How does a small protein hold on to a patch of β-sheet where greasy side chains sit right beside charged ones? The site here offers valine, isoleucine and tyrosine to pack against, but a pair of glutamates and several polar groups also lose water when covered. It belongs to a DUF4019 domain-containing protein from Sphingomonas sp. Leaf339.

The target sequence is: MTVRYEVMSLAGVAALLIAGPAAAEPGQYAGALKKMLSETAAGNCPADLMGDRLLAACKEQLPRMRTALVAEGPIKTMTFATAVGQGEERIETYDVTFTKGTTAKWQIGIFQNRKFQVTYSNG

The starting design, a 68-residue minibinder, is: DLVDLYRLGNNVFVFHPRGETMVIAVNYEKKSGEMEYYLVRIPAKLVKSEEDKERVAKEILKKLRALE

Each variant is compared with the parent, the best design so far. Every structure and outcome here is a model's prediction, with no experiment behind it.

The first variant changes Y to A at position 37 and R to E at position 41, and predicted affinity goes sharply down. Both sit on the binder's fourth strand, where Y37 packs against target T82 and V84, and R41 forms a salt bridge with target E89. The variant cannot be placed reliably. Losing a ring and facing an acid with another acid are both plausible causes.

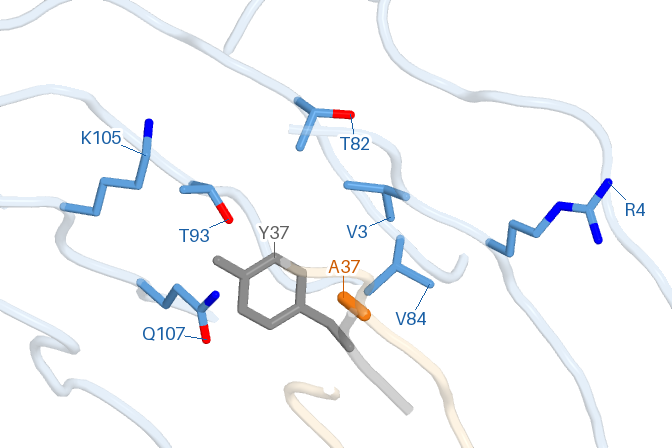
Y to A at position 37 near target T82 and V84, with the old side chain gray, the new one orange and target residues blue, as in all the close-ups. Throughout, dashed lines are the polar contacts of just the one model drawn; the discussion ignores those that don't recur across predictions.

Introducing L to F at position 2 and F to R at position 15 greatly decreases predicted affinity. The parent's L2, in the opening loop, nestles against target C58, M65, W106 and T119, while F15 only brushes target R53. No dependable pose emerges. The ring may fit poorly, or the new arginine may repel R53.

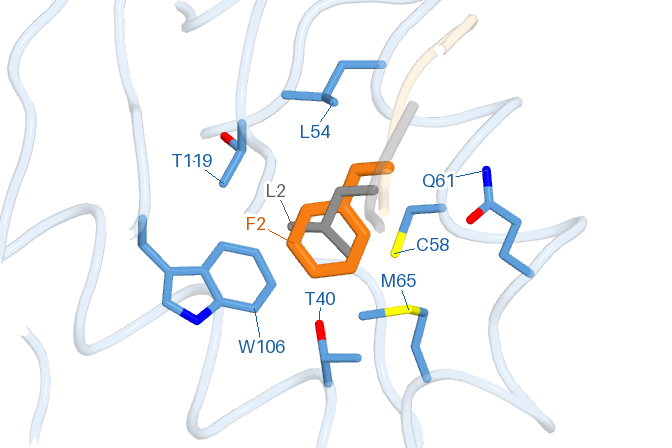
L to F at position 2, with target C58, M65, W106 and T119.

Applied together, Y to F at position 38 and L to E at position 67 are predicted to benefit binding. Without its hydroxyl, residue 38 still grazes target V84 and now also L17 and I18, nonpolar company that may suit phenylalanine. Position 67, on the binder's helix, has no lasting target contact before or after. These light contacts explain little, but both changes enter the parent.

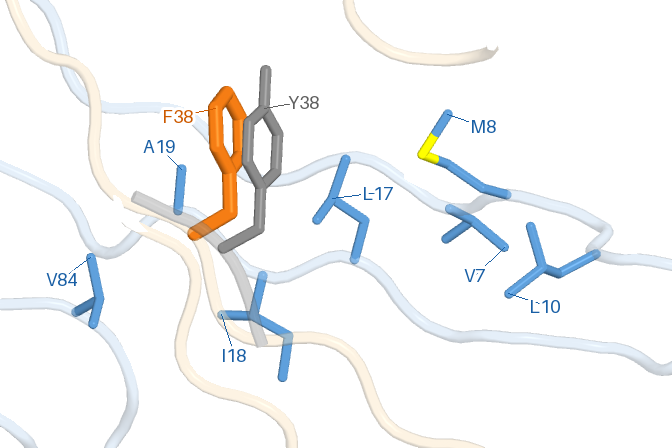
Y to F at position 38, with target L17, I18 and V84.

With A to P at position 25 and F back to Y at position 38, computed affinity falls steeply. The parent's A25 lies on the third strand, just within reach of target I91 and Y120, and the variant has no trustworthy pose. Proline lacks a backbone NH and may disrupt the strand, though the restored hydroxyl could contribute.

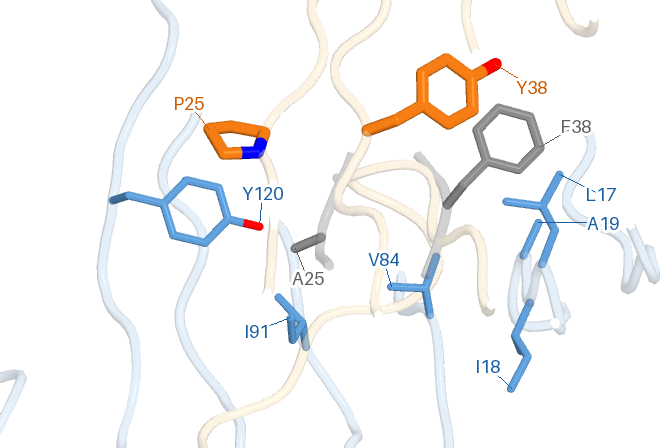
F to Y at position 38 and A to P at position 25, overlaid on the parent's pose near target L17, I18, V84 and I91.

Introducing L to F at position 2, N to A at position 10 and R to P at position 41 greatly weakens predicted binding. The model cannot settle on a complex. L2's packing, N10's faint contact with target N122 and R41's bridge to target E89 are all disturbed at once, and another proline lands in a strand.

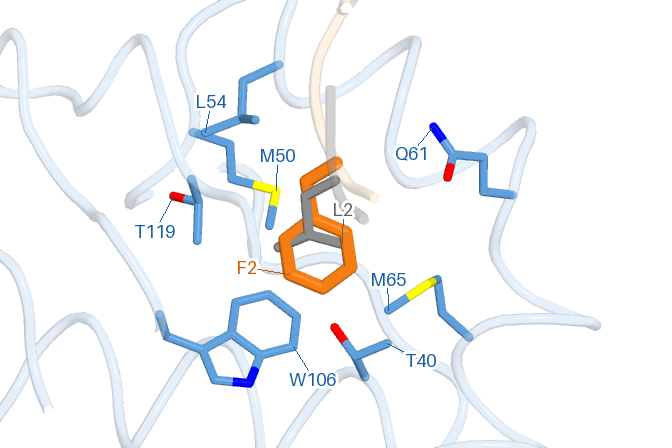
L to F at position 2, with target Q61, M65, W106 and T119.

The pairing of D to K at position 4 with A to F at position 25 is predicted to help binding. Where alanine hardly reached, F25 packs against target E89, R90, I91 and I110. Residue 4 merely trades a glancing contact with target Q61 for one with R53, so filling space with the ring is the likelier explanation. The binder shifts, bringing its V12 onto target Y120 and giving its H16 a hydrogen bond to target Q112, while losing some other packing. Both changes are kept.

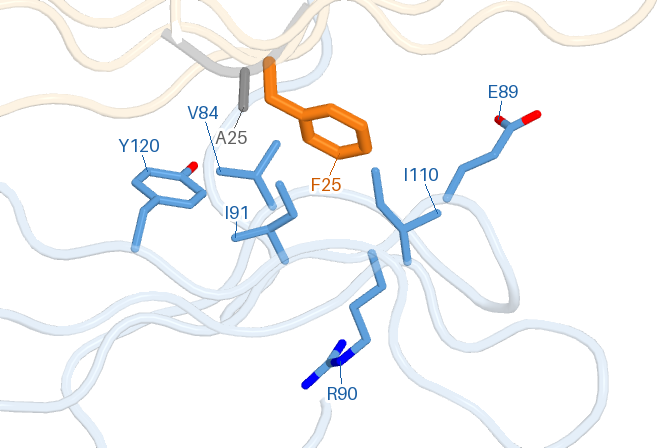
A to F at position 25, with target E89, R90, I91 and I110.

The next variant has L to M at position 39 and K to E at position 63, and modelled affinity is far lower. L39, on the fourth strand, rests on target V84, whereas M39 only skims L17, V84, G85 and E89. Helix position 63 makes no consistent contact either way. The pose moves, costing binder H16 its bond to Q112 and F25 its packing on E89 and R90, which may outweigh new contacts in the opening loop.

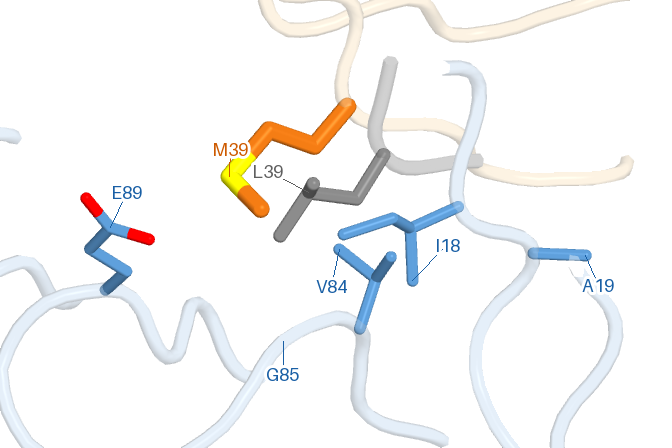
L to M at position 39, with target V84, G85 and E89.

Introducing R to H at position 18, F to W at position 25 and K to R at position 63 sharply reduces predicted affinity. The parent's R18, on the second strand, bridges target E88 and E89. Histidine is shorter and mostly neutral, and tryptophan may crowd the space F25 fills, but no reliable pose is available to check either idea.

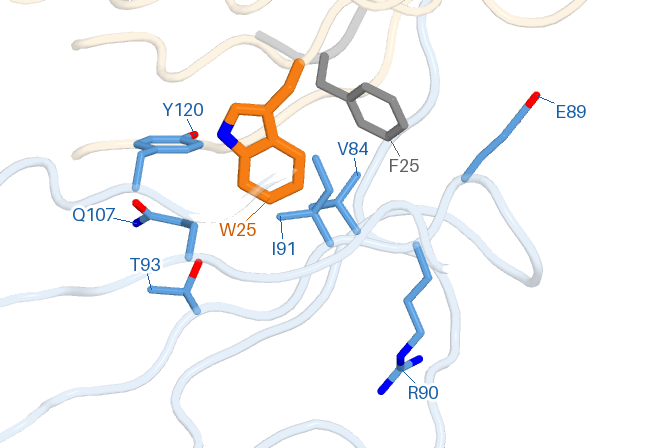
F to W at position 25, with target V84, E89, R90 and I91.

Applied to this parent, R to K at position 18 and L to K at position 39 are predicted to be strongly detrimental. The binding mode becomes uncertain. Lysine keeps the charge at 18 but lacks arginine's broad hydrogen-bonding head, and at 39 it puts a charge where leucine covered target V84.

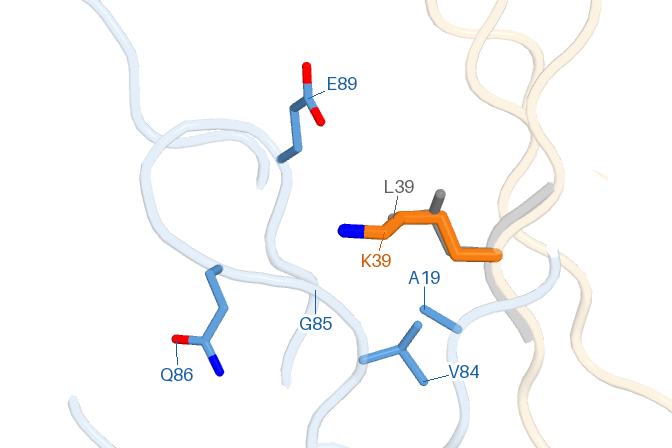
L to K at position 39, overlaid on the parent's pose near target V84, G85 and E89.

For V to A at position 3 plus Y to A at position 37, predicted affinity drops a long way. In the parent, V3 sits against target V118, and Y37 spans target T82, V84 and Q107. The variant finds no convincing placement, perhaps because two methyl groups cover so little of that surface.

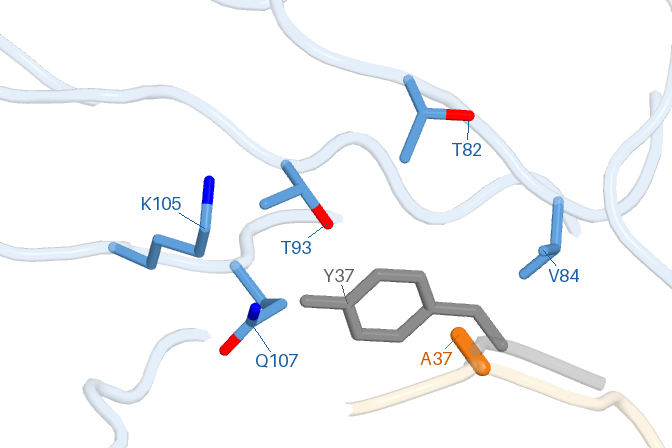
Y to A at position 37, with target T82, V84 and Q107.

Introducing L to T at position 2 and F to W at position 25 lowers expected affinity substantially. In a shifted pose, residue 2 leaves target C58, M65 and T119 for R53. W25 keeps most of the old ring's partners, swaps R90 for V84, and hydrogen-bonds to the target backbone at V84 and E89. Those new bonds evidently do not rescue the pair.

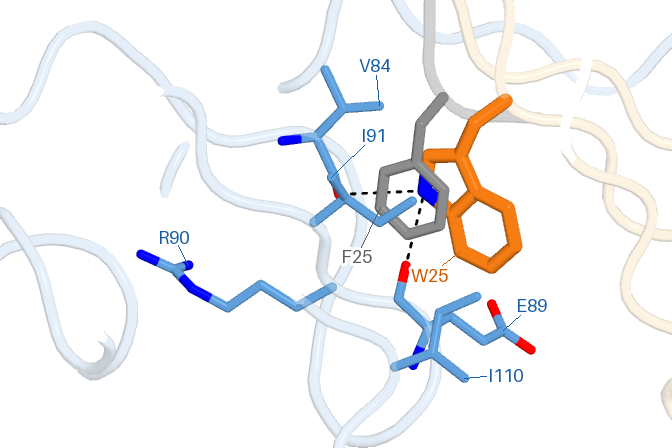
F to W at position 25, with target V84, E89, I91 and I110.

Together, H to L at position 16 and L to A at position 39 are predicted to harm binding severely. On the second strand, the new leucine keeps histidine's packing on target I110 but cannot hydrogen-bond to Q112. A39 has only slight contact with target V84 and nearby residues. Binder R18 and F25 also lose some packing, and a new salt bridge from binder E36 to target R4 apparently fails to compensate.

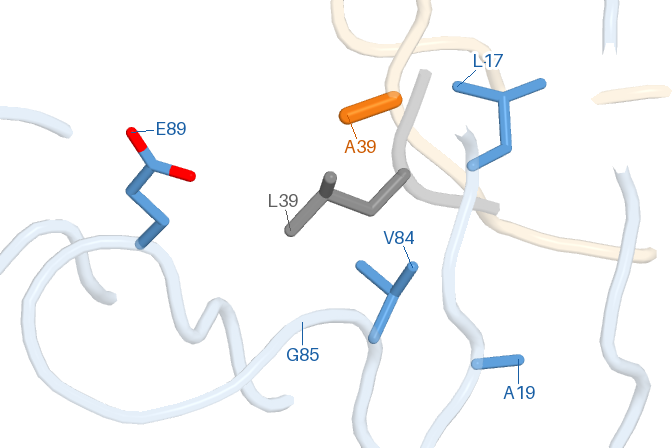
L to A at position 39, with target L17, V84 and E89.

With R to L at position 7, R to A at position 18 and R to Q at position 41, computed affinity is sharply down. The parent's R7 hydrogen-bonds to target N122 and the backbone of S121, while the other two arginines engage target E88 and E89. No credible pose remains, plausibly because so many polar anchors vanish together.

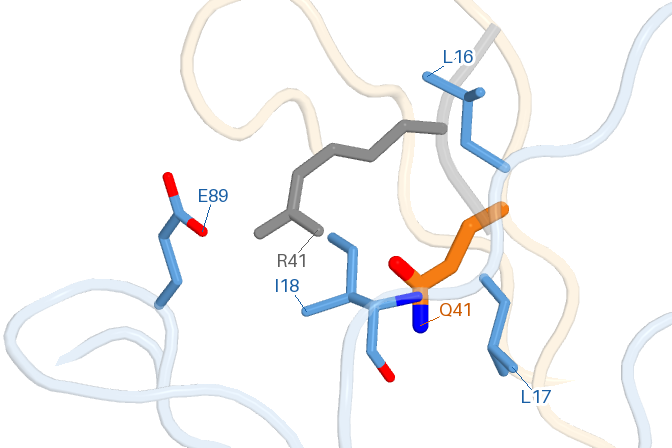
R to Q at position 41, with target I18 and E89.

Introducing L to M at position 39, K to M at position 53 and K to E at position 63 increases predicted affinity. M39 again spreads light contacts around target V84, and E63 now meets target M8. As the pose shifts, binder H16 exchanges its bond to target Q112 for one to the E88 backbone and packs on E89. The other two changes fared badly on this same parent, so M53 makes the difference, at least in their company. It sits on the helix with no persistent target contact, so contacts do not explain why. All three carry forward.

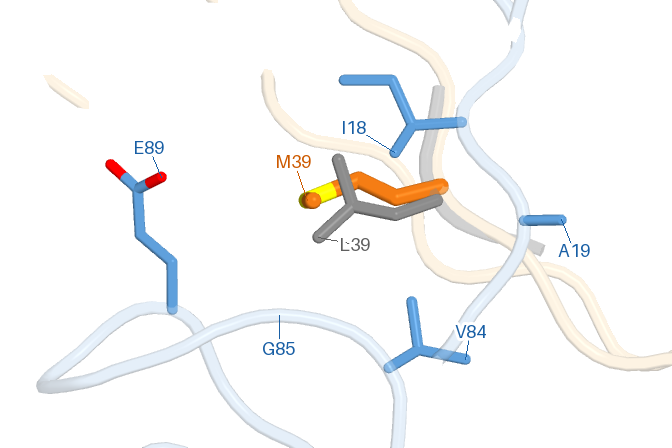
L to M at position 39, with target I18, V84, G85 and E89.

Applied to the new parent, V to I at position 12 and H to L at position 16 are predicted to be beneficial. I12, on the second strand, keeps valine's contact with target Y120 and adds N122. L16 gives up the bond to the E88 backbone but still packs on target E89 and I110, and the pose adjusts. Leucine's earlier poor showing came with A39, so its value probably depends on its surroundings. Both changes join the parent.

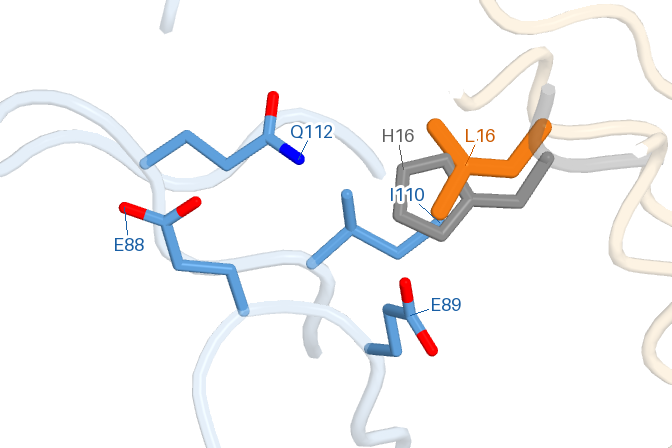
H to L at position 16, with target E88, E89 and I110.

The variant with F to Q at position 25 and I to T at position 42 shows a large fall in predicted affinity. F25 by now lies against target V84, E89, R90, I91 and I110, while I42 has no regular target partner. The model gives no firm pose. Glutamine probably replaces the ring poorly, though threonine could also unsettle the binder's own fold.

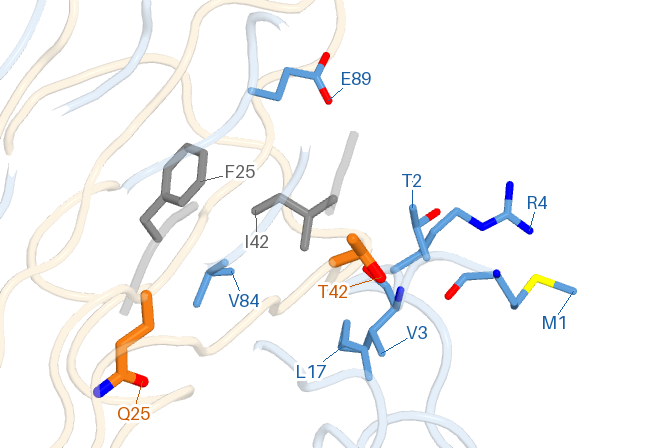
F to Q at position 25 and I to T at position 42, overlaid on the parent's pose near target L17, V84 and E89.

Introducing R to K at position 18 and R to L at position 41 greatly decreases modelled affinity. K18 keeps the salt bridge to target E89 but loses E88. L41 gives up its own bridge to E89, instead packing on target I18 and making a backbone bond to target L16. The shifted binder gains further contacts along that stretch, but they seem a poor trade for two salt bridges.

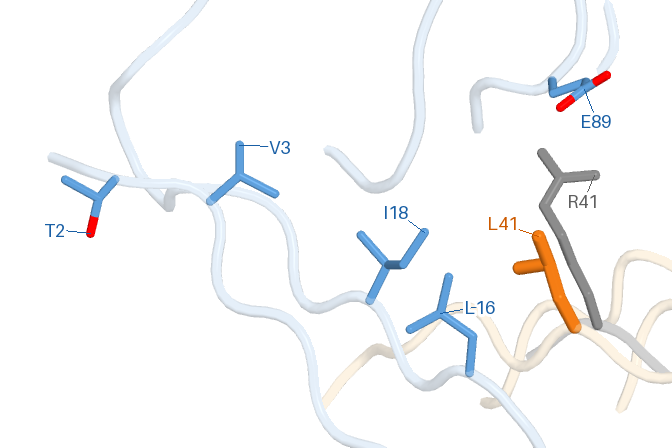
R to L at position 41, with target L16, I18 and E89.

Applied as a set, Y to L at position 37, F to L at position 38 and M to K at position 39 are predicted to be highly detrimental. Residue 37 leaves target T82, T93 and Q107 for V84 and I91, and residue 38 still only brushes V84. K39 packs on V84 and gains a salt bridge and hydrogen bond to target E89. The pose moves, however, and binder N27 trades its bonds to target Q107 and N122 for Y120, suggesting that the tyrosine helped position the sheet.

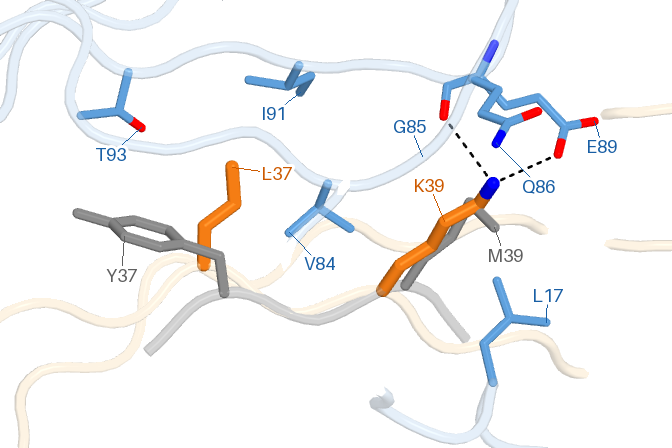
M to K at position 39 and Y to L at position 37, with target V84, E89, I91 and T93.

The best design overall is the variant that added I12 and L16. It has a confidently modelled interface and is predicted to bind far better than the start.

Its sequence is: DLVKLYRLGNNIFVFLPRGETMVIFVNYEKKSGEMEYFMVRIPAKLVKSEEDMERVAKEILKELRAEE

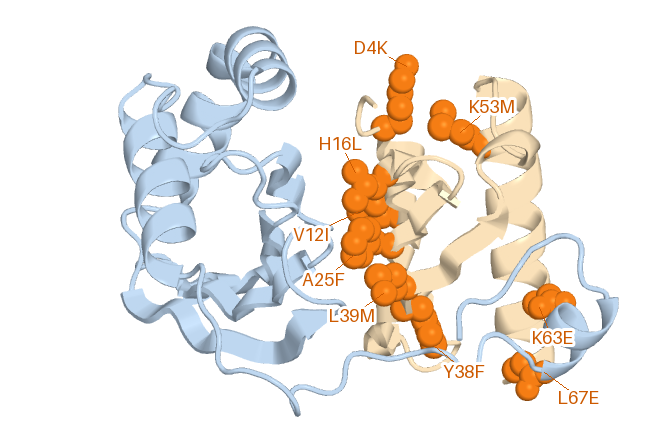
The whole final complex, with the target pale blue, the binder pale orange and side chains that differ from the start as orange spheres.

Since the changes came in groups, what the predictions favor is an overall pattern. At its center is phenylalanine at binder position 25, against target V84, I91 and I110, with tyrosine at 37 over target T82, T93 and Q107. Aliphatic residues at 5, 12 and 14 cover target Y120, and those at 3 and 16 meet I110. Arginine at 18 pairs with target E88 and E89, and arginine at 41 with E89. Binder R7, N10 and N27 supply hydrogen bonds to target S121, N122 and Q107.

The predictions disfavor variants that replace the arginines at 18 or 41, shrink Y37, swap F25 for tryptophan or glutamine, alter L2, put alanine or lysine at 39, or add proline to a strand. Extra hydrogen bonds or salt bridges appear to count for little when they come at the expense of these core contacts.